# Side-chain substitutions in a minibinder against the TSR1 G domain

The starting design was an 81-residue minibinder that laid its first helix across the Bms1-type G domain of the pre-rRNA-processing protein TSR1 homolog from Xenopus laevis. All structures and binding outcomes described here were predicted, and none was measured.

Target sequence: PPHLVIAISLHARAVKDDLFSLVQNNEGDILHVNDQIKGLLALVCPKVKQRWCFIQANRDDLCSLLDLAKVADTLLFLLDPQEGWDSYGDYCLSCLFAQGLPSYVLAVQGMNYIPIKKRADIKKQLSKVIENRFTDAKLFQLDTEQEAAVLIRQISTQKQR

Starting design: GLPGETKKERKIRKLKRLVKIAKVKKAVYEISKEWDREDLEKGEKSKETFEADMAEADAEIKSLRKQIAELRKQIKELENS

Computed backbone of the complex, before any changes:
């Protein structure tokens, strides 16, 4: 079956982009929207021999978010470049850790709005914040098609349940 | 919990969430079946693999249909009690 990815925005500012616009592949980005489940995006990437269903969780509905996380193959955590996650996002993380996490990856959107000379320092600060909460987690950027391709390749190496 | 929500109402809301989640899982398998048919038609999947994949998806969809029906029954019983 397709790999089910649940995108979880850990900061109020990390909800501004459609996830589909970030996943493009010259070799066959195919979008299939299921009529019964709005917000479910079905994607094919032949290059990595993977098919995905993506759902962006509604961060305002914590119980629904936690239930979606229980059926996900991979969680995609979306972070803010300057703050990482907000207080509500930190609470969501606590709940997710308590119930048990599947595979996950972390991504930051909005680095392209940060002056180039500041980006290294911001990445360093984000890495420290992440290390305090996650063990051995890597942070991906998610602003360009090339960066999205790198992230998709990483997700394709995650084990399905 | 929601303000003023009874224990019964809270349980019904949880059951309705579980129905939605089961529907998500079912939709994923339904999409998988559509792609398996396309793969067979394009010659990118053997008939043997196709039949195995369809059997797996059919079993999961059947199980999810039963789960959804049971959850809806529990909701109706609580609403009528």
């Amino acid at each position: 079956p397709p790999h089910l990815v649940i995108a979880i925005s850990l900061h109020a500012r990390a909800v501004k982009d459609d996830l589909f616009s970030l996943v493009q592949n010259n070799e066959g980005d195919i979008l299939h929207v299921n009529d019964q489940i709005k917000g479910l995006l079905a994607l094919v990437c032949p290059k990595v021999k993977q098919r995905w269903c993506f759902i962006q969780a509604n961060r305002d509905d914590l119980c629904s978010l936690l239930d979606l996380a229980k059926v996900a193959d991979t969680l995609l955590f979306l972070l803010d470049p300057q703050e990482g996650w907000d207080s509500y996002g930190d609470y969501c993380l606590s709940c997710l850790f308590a119930q048990g996490l599947p595979s996950y990856v972390l991504a930051v959107q909005g680095m392209n709005y940060i002056p180039i000379k500041k980006r290294a320092d911001i990445k360093k600060q984000l890495s420290k914040v992440i290390e305090n909460r996650f063990t051995d987690a890597k942070l991906f950027q998610l602003d360009t098609e090339q960066e999205a391709a790198v992230l998709i390749r990483q997700i394709s190496t995650q084990k399905q349940r | 919990g929601l303000p003023g929500e009874t224990k019964k109402e809270r349980k019904i809301r949880k059951l309705k969430r579980l129905v939605k989640i089961a529907k998500v899982k079912k939709a994923v398998y339904e999409i998988s079946k559509e792609w398996d048919r396309e793969d067979l038609e394009k010659g990118e999947k053997s008939k043997e693999t196709f039949e195995a994949d369809m059997a797996e998806a059919d079993a999961e969809i059947k199980s999810l249909r039963k789960q959804i029906a049971e959850l809806r029954k529990q909701i109706k019983e609580l609403e009528n009690s």

At one end of the interface, binder R17 formed a salt bridge with target D67 and lay against C63 and S64, while binder I21 and K25 met the helical surface around target V71. In the middle, binder V24, V28 and I31 covered strand residues including target I55, C53 and A42, and binder Y29 and S32 rested on the target's P1 and P2, respectively. At the far end, binder W35 lay among target P2, A42, L43, V44 and R51, and binder D39 paired with that same arginine. Each round modified the baseline, meaning the best design up to that point.

## 1. S32F+W35Q

Swapped into the starting design, S32F+W35Q was predicted to impair binding severely. Binder S32 had touched target P2, and W35 had spanned the patch from P2 to R51, but the variant could not be placed on the target with confidence. Added bulk at 32, loss of the indole at 35, or their combination may have been responsible. Neither substitution was kept.

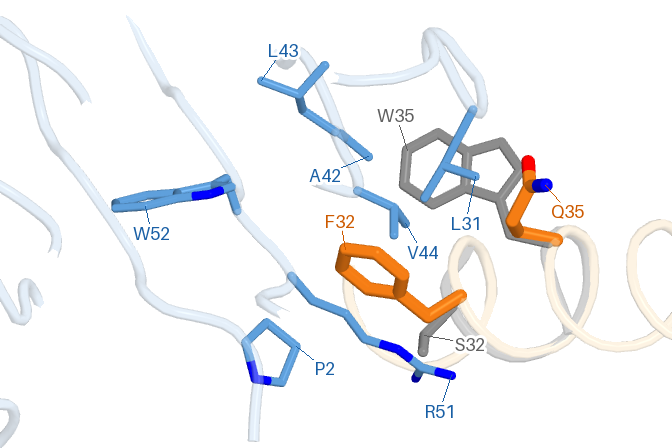
S32F+W35Q near target P2, V44 and R51, with the old binder laid onto the new pose, old side chains in gray, new ones in orange and target residues in blue. In every panel, a dashed line is a polar contact in that particular model; the text follows the consensus of the predictions, so the two can differ.

## 2. V28Y+W35Y

V28Y+W35Y probably left the binder holding the target far less tightly, according to the prediction, and was set aside. Binder V28 had sat against target P2 and C53, and no reliable pose emerged for the variant. Tyrosine preserved an aromatic ring at 35 but greatly enlarged position 28, so crowding there was plausible, although the two effects were not separated.

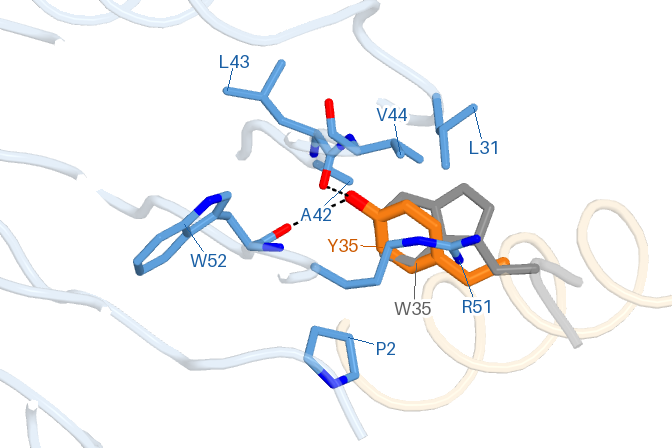
W35Y beside target P2, A42, V44 and R51.

## 3. D39W

In our computational screen, D39W was predicted to weaken binding greatly, and the baseline stood. The substitution replaced the carboxylate paired with target R51 by a large neutral ring, and the binder's placement became uncertain. Difficulty accommodating the indole may have mattered more than the missing salt bridge.

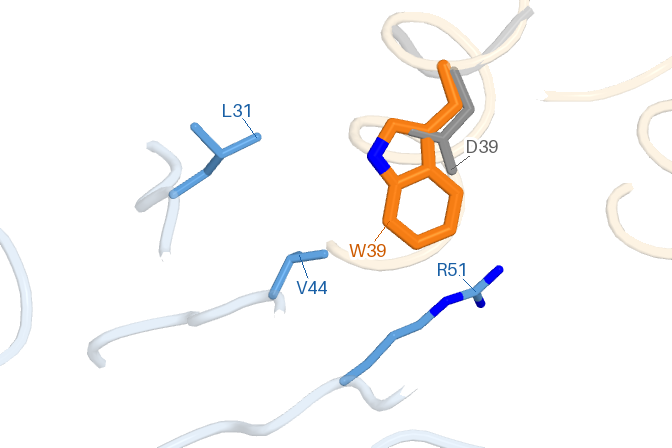
D39W near target L31, V44 and R51, with the old binder superimposed on the new pose.

## 4. K20G+K25Q

Introduced into the baseline, K20G+K25Q boosted predicted binding, and both substitutions were carried forward. Binder position 20 had no persistent target contact before or after, while Q25 rested on target V71 as the lysine had. Binder W35 additionally reached target L31. A neutral side chain may have suited the nonpolar valine better, or reduced positive charge may have helped, but neither substitution could be credited alone.

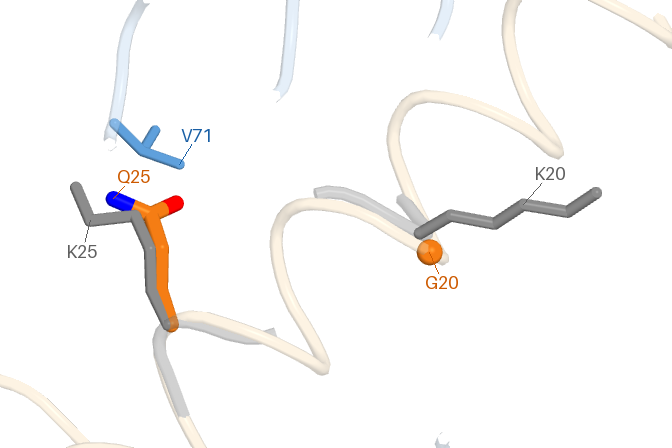
K20G+K25Q shown with target V71.

## 5. S32M

S32M probably left modelled binding about as tight as before, so serine was retained. In this baseline binder S32 touched both target P1 and P2, and methionine did the same, while binder W35 lost contact with target L31 and L43. The site apparently accepted a longer, flexible side chain without rewarding it.

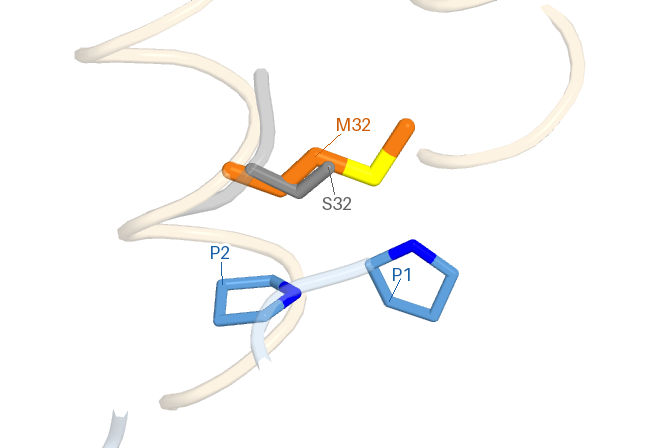
S32M beside target P1 and P2.

## 6. I21V+Y29W

The screen predicted that I21V+Y29W would strengthen binding, and the pair entered the baseline. Binder V21 kept isoleucine's contacts with target D67 and V71 but no longer reached L68, and binder W29 took over from tyrosine against target P1. Valine may have fitted the target helix more easily, or the broader ring may have covered the proline better. The contacts did not distinguish these explanations.

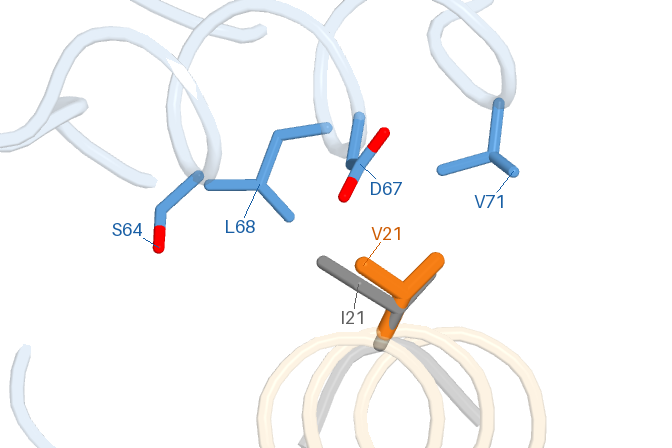
I21V with target S64, D67, L68 and V71.

## 7. Q25V+W35Q

Placed in the baseline, Q25V+W35Q did not appreciably alter predicted binding and was not adopted. Binder V25 still met target V71. Binder Q35 gave up much of tryptophan's packing but touched target L31 and hydrogen-bonded to target R51, as did binder S32 to that arginine. Binder V28 and I31 gained target L4 and L40, respectively, whereas binder V24 lost target I55 and the D39 salt bridge disappeared.

The new contacts may have offset the losses. Neither tryptophan nor the salt bridge was indispensable in this background, which cast some suspicion on S32F in round 1.

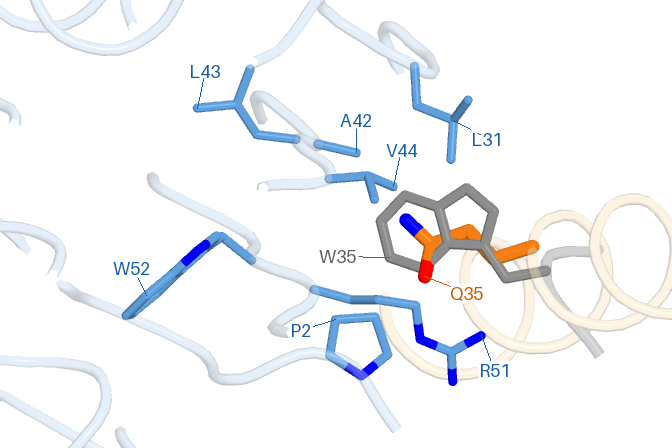
W35Q among target P2, L31, A42, V44 and R51.

## 8. D36Y

With D36Y, the binder was expected to hold the target about as tightly, and the baseline was unchanged. Binder D36 had no stable partner, and tyrosine only grazed target P1. Binder E34 gained a hydrogen bond to target H32, but binder V24 left target I37 and binder S32 left both prolines. Position 36 seemed too peripheral for a ring to add much.

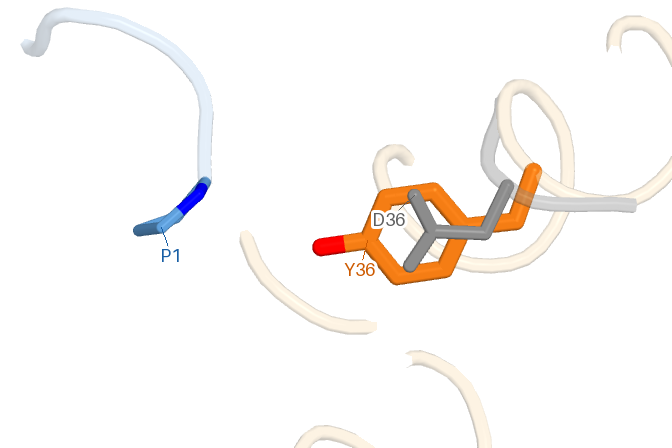
D36Y near target P1.

## 9. V24M

V24M was predicted in the screen to weaken binding and was dropped. Methionine kept the contact with target I55 but exchanged I37 for L4. Despite gains elsewhere, including binder A27 against target I37, binder I31 lost target A42 and binder S32 lost target P1 and P2. The longer side chain may have nudged the helix out of its preferred seat.

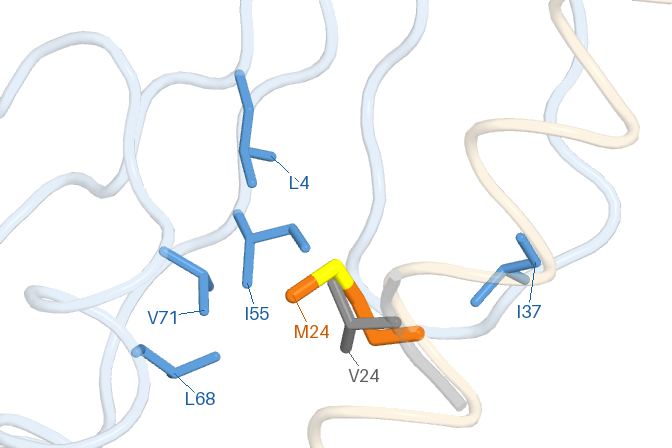
V24M with target L4, I37 and I55.

## 10. V24I+W29L

Built into the baseline, V24I+W29L impaired computed binding and was not retained. Binder I24 touched target I55 but not I37, and binder L29 failed to maintain the contact with target P1. As with V24M, binder I31 and S32 lost their partners, and new contacts elsewhere did not compensate. The resemblance suggested a size limit at 24, although removing the ring at 29 could also have contributed.

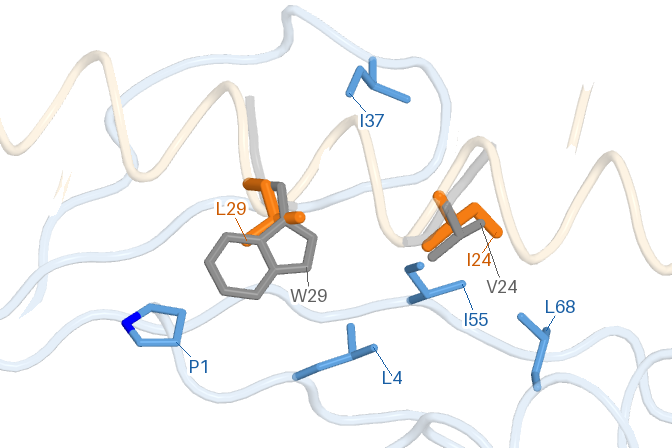
V24I+W29L with target P1, L4, I37 and I55.

## 11. Q25V

Q25V alone probably left predicted affinity where it was, and glutamine stayed. Valine lay against target V71 just as glutamine had, and binder E34 picked up a hydrogen bond to target H32. Since valine brought no clear benefit here, it was unlikely to have masked a large penalty from W35Q in round 7.

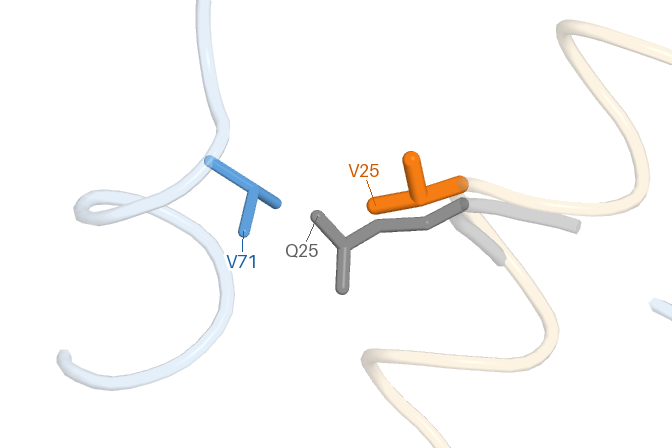
Q25V beside target V71.

## 12. I31N+S32A

Our screen predicted weaker binding for I31N+S32A, which was discarded. Binder position 31 moved from target A42 to L31 and C53, and binder A32 kept target P2 but lost P1. Binder K23 gained target Q36 and I37, binder V24 traded target I55 for L4, and binder W35 lost target P2. A small polar amide may have been a poor match for the largely nonpolar strand surface, though its effect was not isolated from the alanine's.

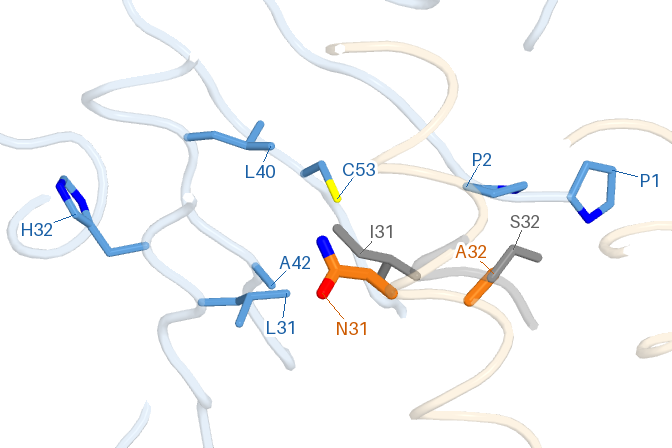
I31N+S32A with target P1, P2, L31, A42 and C53.

## 13. Q25F

Swapped into the baseline, Q25F sharply reduced predicted binding and was rejected. Phenylalanine still touched target V71, but binder V21 shifted from that residue to target L68, binder V24 lost target I37, and binder R17 lost its salt bridge with target D67. The rigid ring may have displaced this end of the helix in a way that lysine, glutamine and valine had not.

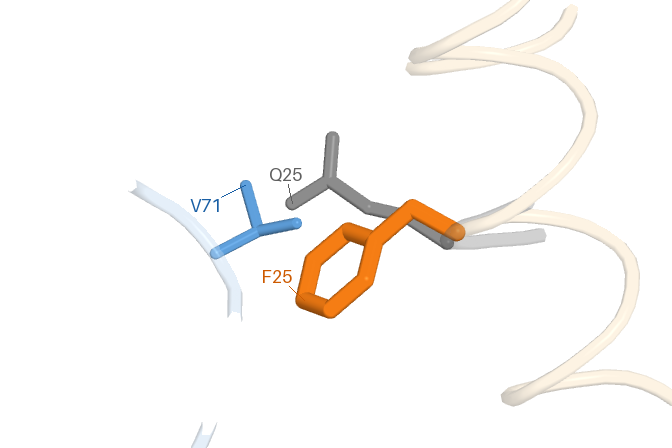
Q25F beside target V71.

## 14. I31Y

I31Y probably left the binder holding the target slightly more tightly in the model, and it was kept. Tyrosine preserved isoleucine's contact with target A42, added packing against target H32 and C53, and hydrogen-bonded to target H32 and N34. Binder V24 meanwhile exchanged target I55 for L4. Unlike asparagine, tyrosine seemed able to cover the nonpolar surface while reaching its polar edge.

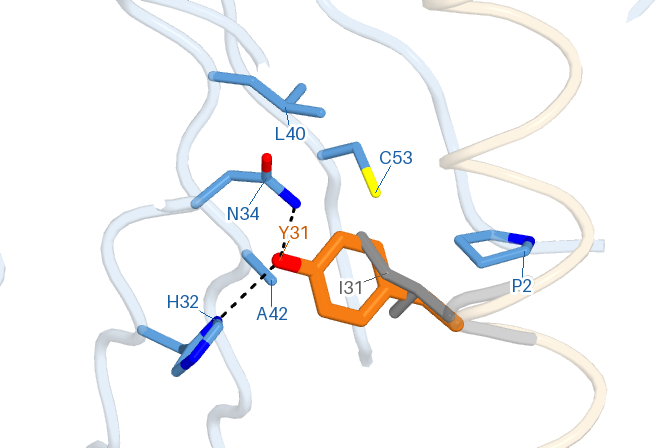
I31Y with target H32, N34, A42 and C53.

## The resulting design and the target's preferences

The best design carried K20G+I21V+K25Q+Y29W+I31Y. It ranked far above the start in predicted binding, and its interface was modelled with confidence.

Final design: GLPGETKKERKIRKLKRLVGVAKVQKAVWEYSKEWDREDLEKGEKSKETFEADMAEADAEIKSLRKQIAELRKQIKELENS

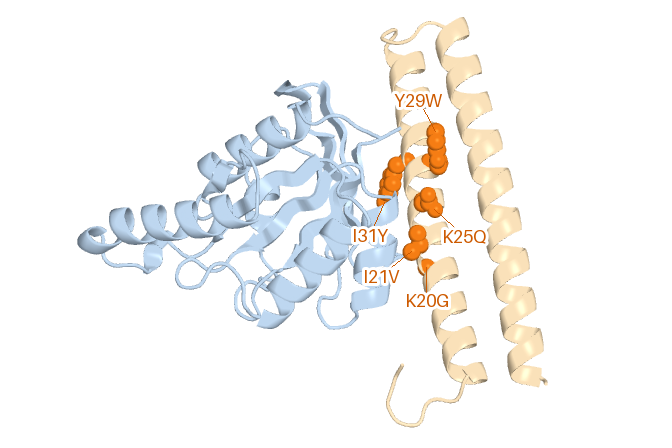
The whole final complex, with the target in pale blue, the binder in pale orange and side chains that differ from the start as orange spheres.

The predictions favored a helix with compact side chains at binder positions 21, 24 and 28, all valine in the best design, and glutamine or valine at 25 against target V71. Aromatic residues suited the flanks, with binder W29 on target P1 and, for a slight gain, binder Y31 reaching target H32 and N34. Serine or methionine served at 32. Binder R17 and D39 paired with target D67 and R51 at opposite ends, and binder W35 supplied broad packing, although one variant managed with hydrogen bonds to R51 in place of both the tryptophan and the D39 bridge.

The predictions disfavored a longer side chain at 24, phenylalanine at 25 and tryptophan at 39. On the less direct evidence of paired substitutions, they also argued against rings at 28 or 32 and a small polar residue at 31.